Scientist: This site mixes exposed hydrophobic side chains with many acidic ones, so a binder must cover greasy surface without leaving charges unpaired. The target is a muconolactone isomerase domain-containing protein from unclassified candidate division Zixibacteria.

Its sequence is: MFYAIIEHRIIDPENVEDLGWLMNVLLEKLAQIKFLMQKGVIKSHWAFKGGHGCISVLEVKDEKELNQILAEMPVDETMIKREIFPLTTLEEAIDNLSRNIIQV

The starting 83-residue minibinder is: SFREDFEELLDAAGSASEEEAYRRAEAFIEKYGESELSDEEKEFLRMIYAYKLGLRLKKESGDAGYRERIEKRVRLRRRLGLD

In silico complex, binder last:
């Protein structure tokens, strides 16, 4: 099953100490992303220009595995806003559109 | 190379002890701190410097230290009406 995950950083560092803590989290997150890409779980990853967020495409067995992976990420809801979108293929999207139009 | 050394440091950030990660960040800064770097490489060097600082602060304050600092700031601002 494929999912798109969009993450936005919702905190901004106000001093060098906060920046240090944020970079600690960011590098641990980047390391985990690299690991998941090597395992084939993250199929692609794109950082927003300006460093405020990213987009990832994941392939997992089901929603339970997705939630386990997200729970293991070194970030939480106080640091980021996360949006999760189940994905399908263009072929299936066309099929769904055709079925809905014809059946109506 | 800068890229290869950064990739190794990133691997250490995900798997090594905090002491090992700090040592590697320190060595990276020492190796490249006086080098002629591209603008992109300078950005990465700044990330590594901030990362090293963050590891020191984490050791001094513990894993919850960052969140606690943010929460204290939010409480103070609310108390002073600076929302």
């Amino acid at each position: 099953m494929f999912y798109a995950i969009i993450e936005h950083r919702i905190i901004d560092p106000e001093n060098v100490e906060d920046l240090g803590w944020l970079m600690n989290v960011l590098l641990e997150k980047l390391a985990q992303i690299k690991f998941l890409m090597q395992k084939g779980v993250i199929k692609s990853h794109w950082a927003f220009k300006g460093g405020h967020g990213c987009i990832s495409v994941l392939e997992v067995k089901d929603e339970k595995e997705l939630n386990q992976i997200l729970a293991e990420m070194p970030v939480d809801e106080t640091m980021i806003k996360r949006e999760i979108f189940p994905l399908t293929t263009l072929e299936e999207a066309i099929d769904n559109l055709s079925r809905n139009i014809i059946q109506v | 190379s800068f890229r290869e050394d950064f990739e190794e440091l990133l691997d250490a950030a995900g798997s090594a002890s905090e002491e090992e990660a700090y040592r590697r960040a320190e060595a990276f800064i020492e190796k490249y701190g006086e080098s002629e770097l591209s603008d992109e490489e300078k950005e990465f060097l700044r990330m590594i410097y901030a990362y090293k600082l963050g590891l020191r602060l984490k050791k001094e304050s513990g894993d919850a230290g960052y969140r606690e600092r943010i929460e204290k700031r939010v409480r103070l601002r609310r108390r002073l009406g600076l929302d």

Colleague: All structures and outcomes here are computed predictions, not measurements. The binder's helix 1 meets target Leu27, Leu30, Ala31 and Lys34, helix 3 runs from target Val16 to Leu27, and helix 4 faces target Glu14, Glu17, Asp18 and Trp21.

Scientist: Binder Glu71, in helix 4, has no lasting contact with the target. What does E71Q do?

Colleague: The modelled interface improves, making this variant the running best. Gln71 touches target Thr78, while binder Lys58, Tyr66 and Arg67 gain contacts with target Asn24, Glu17 and Trp21, respectively. Removing a negative charge probably eases repulsion from this acidic surface.

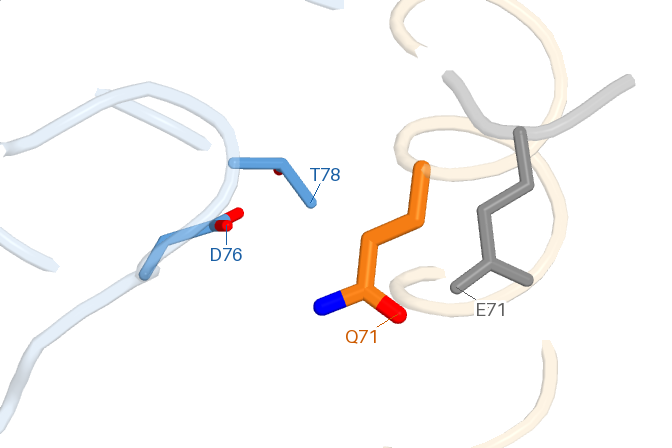
E71Q is shown with the old side chain gray, the new one orange, and target Asp76 and Thr78 blue. These views use one predicted model apiece and draw its polar contacts as dashes; the text goes by what most predictions agree on, which may be fewer bonds.

Scientist: In helix 3, Leu57 rests against target Glu17. What about L57N?

Colleague: The modelled interface deteriorates sharply, and the binder has no reliable placement. Asparagine may be too short and polar to cover the glutamate's carbon chain.

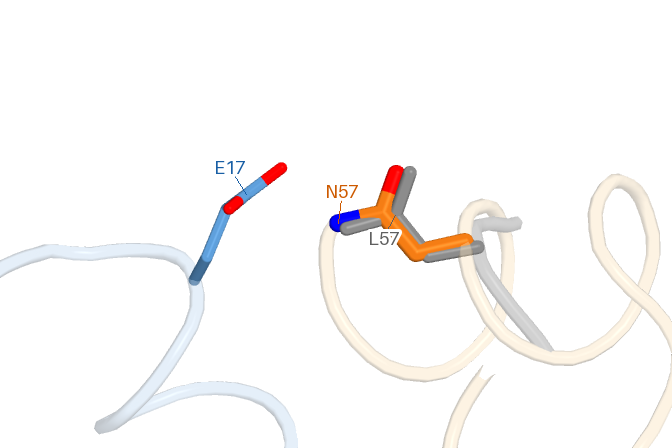
L57N is overlaid on the earlier pose beside target Glu17.

Scientist: Binder Arg77, in helix 4, touches target Ile11, hydrogen-bonds to the Asp12 backbone and forms a salt bridge with Glu14. And R77Y?

Colleague: A large deterioration follows, leaving the pose uncertain. Tyrosine cannot supply that charge pairing, which likely matters.

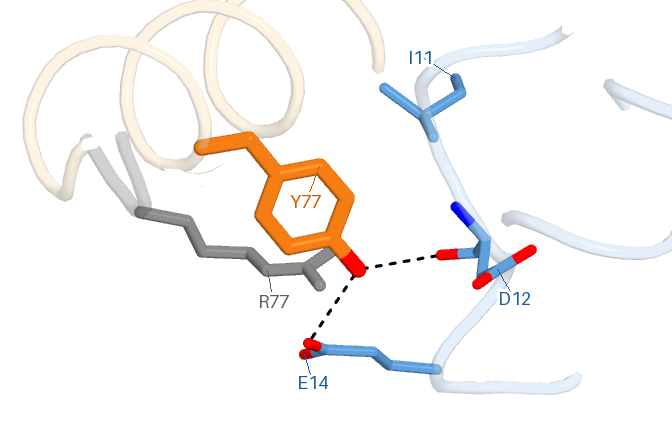
R77Y appears with target Ile11, Asp12 and Glu14.

Scientist: Take D11T with Y66F. Binder Asp11 pairs with target Lys34, while Tyr66, in helix 4, lies against target Trp21 and hydrogen-bonds to the backbones of Glu17 and Trp21.

Colleague: The modelled interface deteriorates greatly, with no dependable pose. Losing either the carboxylate or the hydroxyl could be responsible.

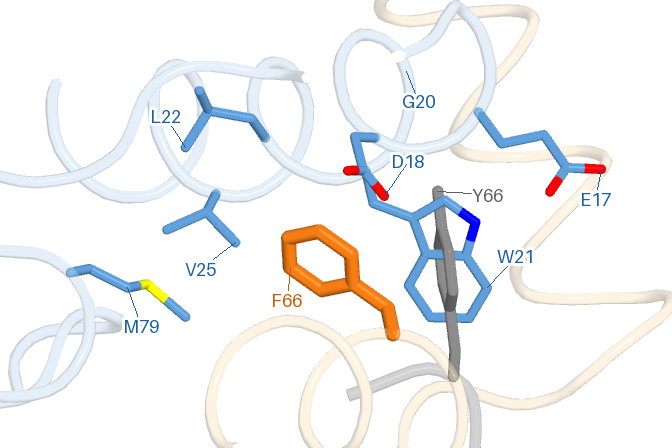
Y66F is shown among target residues including Glu17 and Trp21.

Scientist: How about L10F with Y66Q? Binder Leu10, in helix 1, touches target Leu27, and Tyr66 has those same backbone bonds.

Colleague: This variant falls far below the running best and cannot be placed reliably. Phenylalanine may crowd the target helix, or glutamine may fail to replace the tyrosine's reach and ring.

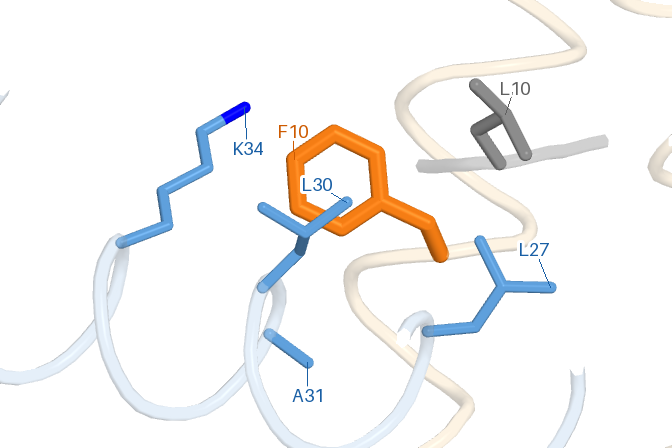
L10F faces target Leu27, Leu30, Ala31 and Lys34.

Scientist: In helix 3, Gly54 grazes target Gly20 and Asn24, and Leu57 meets target Glu17. What comes of G54Q plus L57R?

Colleague: The modelled interface deteriorates severely, and its geometry is unresolved. Glutamine may not fit where the helices approach closely, though losing the leucine could suffice.

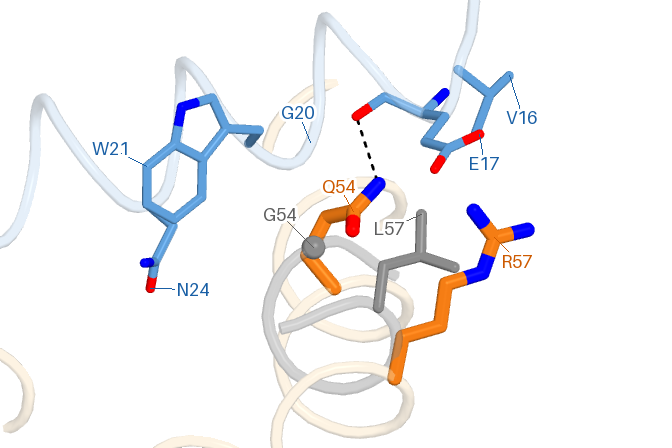
G54Q and L57R are drawn near target Glu17, Gly20 and Asn24.

Scientist: Consider I70V with V74F in helix 4. Ile70 contacts target Glu17, Asp18 and Trp21, and Val74 contacts target Ile11 and Thr78.

Colleague: Together they improve the modelled interface, and both join the running best. Val70 keeps target Asp18 and Trp21, Phe74 adds target Asp18 and Met79, and binder Gln71 and Lys58 gain hydrogen bonds to target Asp76 and Asn24, although Lys58 loses some packing. The ring plausibly fills spare room, but neither substitution is tested alone.

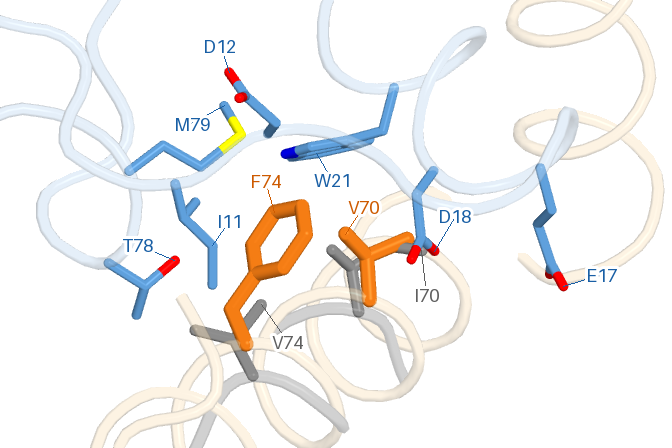
I70V and V74F appear with target Ile11, Asp18, Trp21, Thr78 and Met79.

Scientist: What of Y51Q with Y66F? Tyr51, in helix 3, covers target Met23, Asn24 and Leu27, and binder Tyr66 still holds target Glu17 and Trp21.

Colleague: The deterioration is large, and no trustworthy pose emerges. Lost aromatic packing at 51 or lost hydrogen bonds at 66 could explain it.

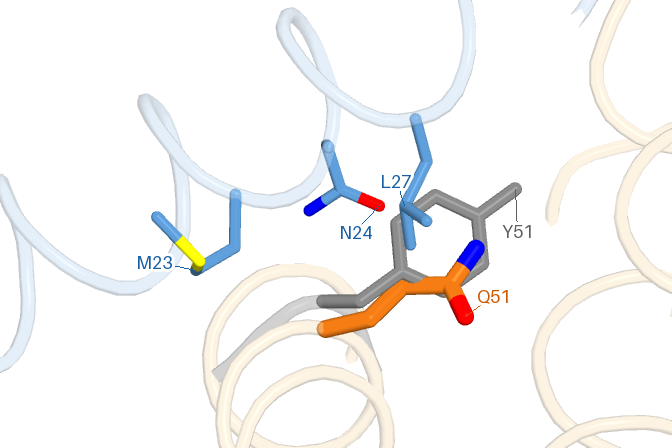
Y51Q is shown beside target Met23, Asn24 and Leu27.

Scientist: And Y66R with R77L, changing the binder's partners for target Trp21 and Glu14?

Colleague: The modelled interface deteriorates steeply, leaving placement in doubt. Leucine cannot form the salt bridge, and flexible arginine is probably a poor stand-in for the tyrosine.

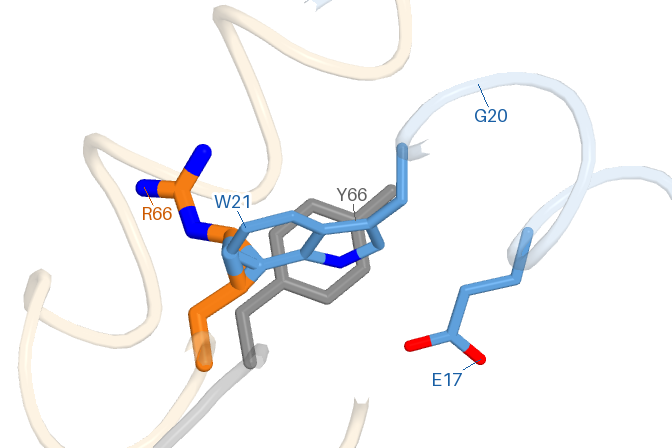
Y66R appears with target Glu17, Gly20 and Trp21.

Scientist: Binder Leu10 now touches target Leu27, Leu30 and Ala31, and Arg69, in helix 4, pairs with target Glu17. What do L10F and R69Y do?

Colleague: They leave the modelled interface far worse, without a settled pose. Crowding at 10 and the missing charge at 69 are both plausible causes.

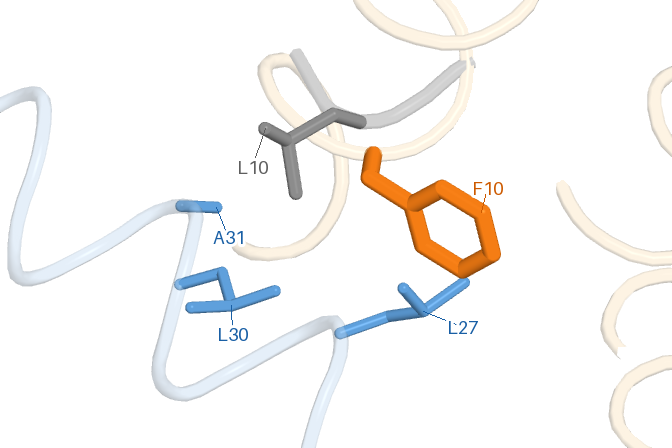
L10F is overlaid on the earlier pose near target Leu27, Leu30 and Ala31.

Scientist: Arg67, in helix 4, leans on target Trp21. What about R67K?

Colleague: The modelled interface is essentially unchanged, so arginine stays. Lysine also touches Trp21, with small contact shifts elsewhere, suggesting that either long side chain serves.

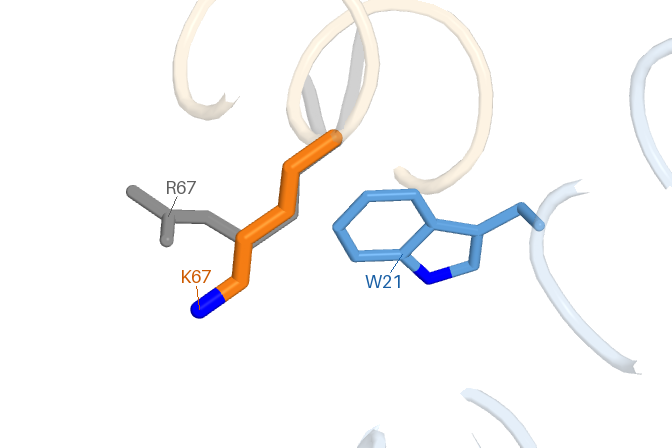
R67K is drawn beside target Trp21.

Scientist: Ile48, in helix 3, only brushes target Leu27. How does I48F fare?

Colleague: The modelled interface deteriorates heavily, with no credible pose. So slight a contact doesn't explain that; the ring might disturb the binder's own packing.

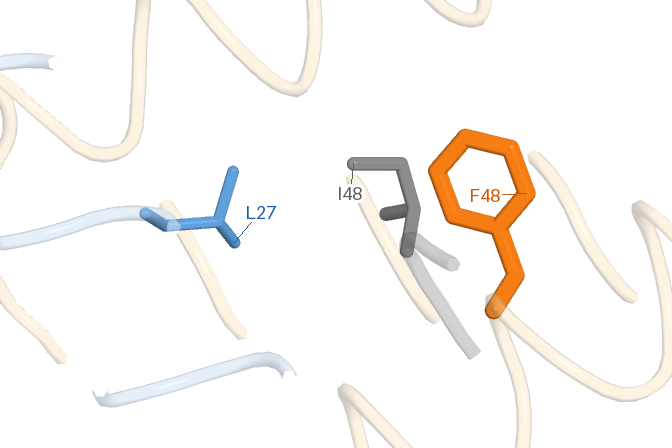
I48F is shown near target Leu27.

Scientist: Binder Leu55 and Leu57 lie against target Asn24 and Glu17, respectively. What happens with L55Q and L57H?

Colleague: There is a large deterioration, and the pose is undetermined. Together with the earlier substitutions at 57, this suggests that leucine's nonpolar packing is useful even against polar residues.

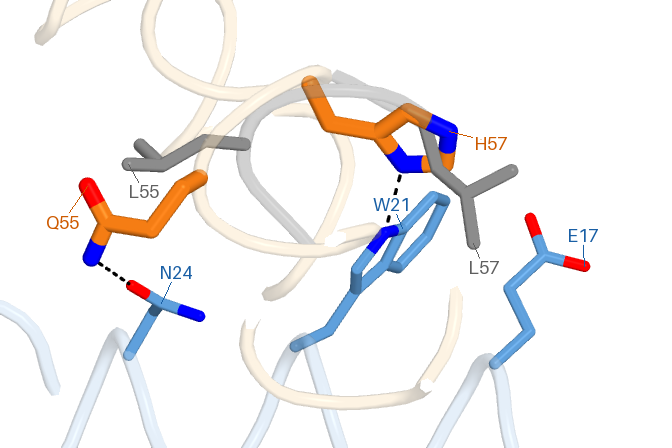
L55Q and L57H appear with target Glu17, Trp21 and Asn24.

Scientist: Take L10M with R77I, where binder Leu10 meets the target's Leu30 patch and Arg77 its loop from Ile11 to Glu14.

Colleague: The modelled interface deteriorates drastically, and new contacts cannot be trusted. Losing Arg77 is the likelier cause, given R77Y, though methionine may contribute.

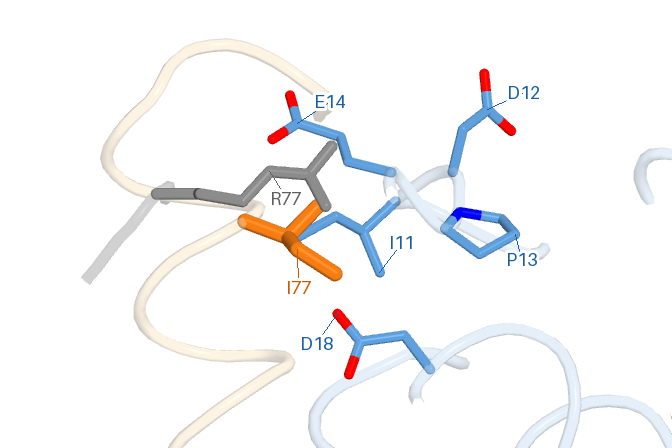
R77I is overlaid on the earlier pose near target Ile11, Asp12 and Glu14.

Scientist: What about L10V with D83N? Binder Leu10 contacts target Leu27, Leu30 and Ala31, and Asp83, in the binder's terminal loop, touches target Ile11.

Colleague: The modelled interface improves, and both are carried forward. Val10 keeps target Leu30 and Ala31, Asn83 skims target Ile10 and Ile11, and binder Ala13 reaches target Glu28. A smaller side chain may let helix 1 settle, or one less negative charge may help.

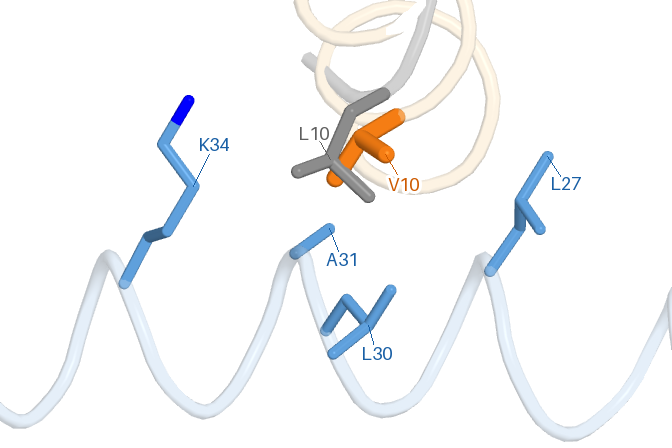
L10V faces target Leu27, Leu30, Ala31 and Lys34.

Scientist: Binder Arg67 still touches target Trp21. What does R67K do in this background?

Colleague: The modelled interface holds about level. Lysine preserves that contact, and the running best keeps arginine.

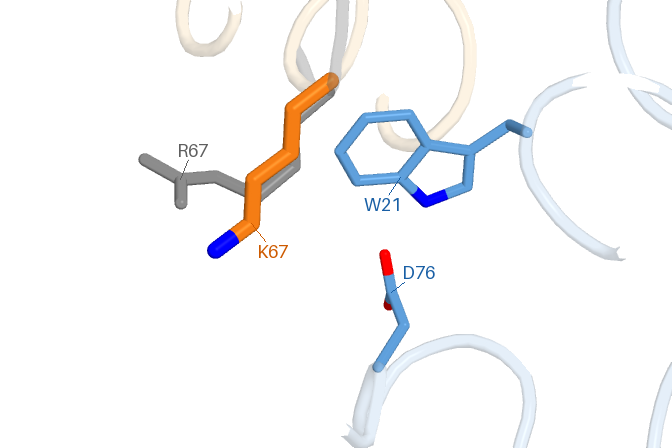
R67K is shown with target Trp21 and Asp76.

Scientist: And Y51S with N83P? Binder Tyr51 spans target Met23, Asn24 and Leu27, while Asn83 lightly meets target Ile10 and Ile11.

Colleague: The modelled interface deteriorates greatly. Ser51 scarcely reaches the target helix, Pro83 grazes target Ile10, and binder Lys58, Val70 and Gln71 lose interactions. The missing ring is the likelier cause, though proline's effect is not separated.

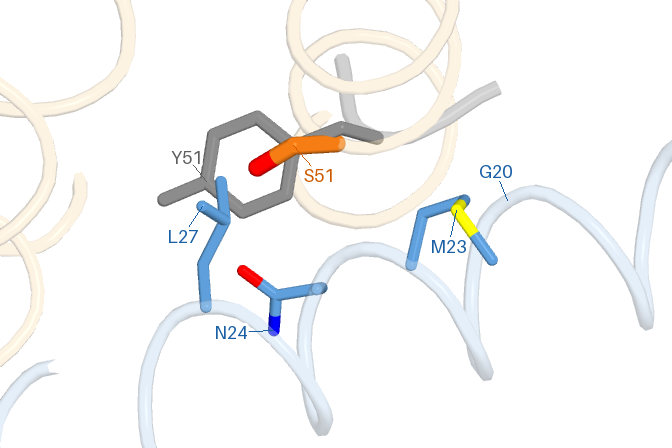
Y51S appears with target Gly20, Met23, Asn24 and Leu27.

Scientist: Lys58, in helix 3, now touches target Asn24 and forms a salt bridge with Glu28. What about K58S?

Colleague: A severe deterioration results, with the binder's position unclear. Short, neutral serine presumably cannot replace either interaction.

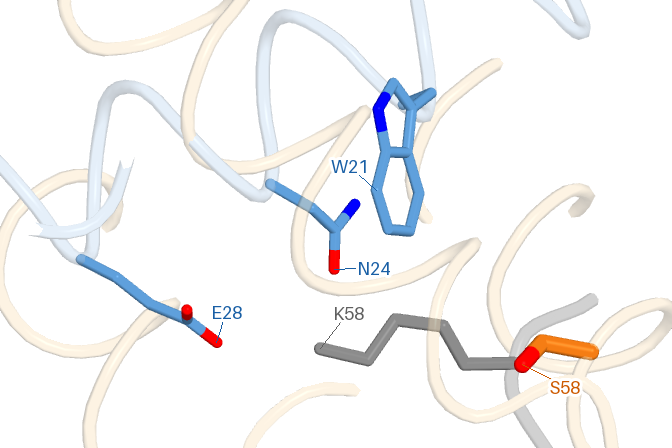
K58S is overlaid on the earlier pose near target Trp21, Asn24 and Glu28.

Scientist: Which design is best overall?

Colleague: The one carrying L10V, I70V, E71Q, V74F and D83N, whose modelled interface is confidently predicted and greatly improved over the start.

Its sequence is: SFREDFEELVDAAGSASEEEAYRRAEAFIEKYGESELSDEEKEFLRMIYAYKLGLRLKKESGDAGYRERVQKRFRLRRRLGLN

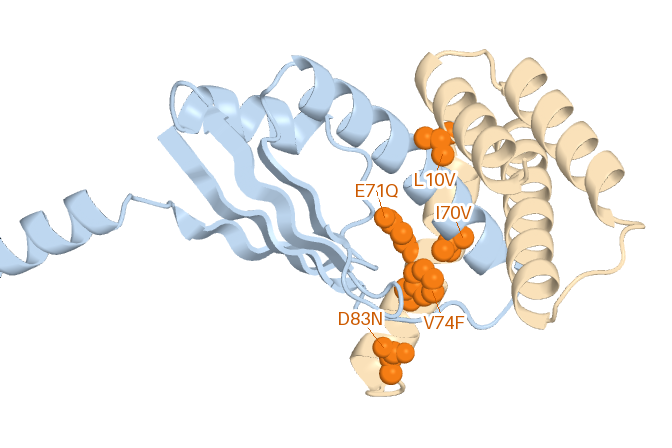
The final complex shows the target in pale blue and the binder in pale orange, with substituted side chains as orange spheres.

Scientist: So what does this target want from a binder?

Colleague: The predictions favor nonpolar packing bordered by complementary charges. Binder Tyr51 covers target Met23 and Leu27, Tyr66 offers a ring and hydroxyl around target Trp21 and Glu17, and Leu57 lies along that glutamate. Binder Lys58, Arg69, Arg73 and Arg77 pair with the target's acids, and Asp11 with target Lys34.

They also favor neutral Gln71 and, as pairs, Val70 with Phe74 and Val10 with Asn83, while position 67 accepts arginine or lysine. They argue against losing the positive charge at 58 or 77, a polar residue at 57, or phenylalanine at 48. Replacing either interface tyrosine, or putting bulkier residues at 10 or 54, also looks unfavorable, though that evidence comes only from paired substitutions.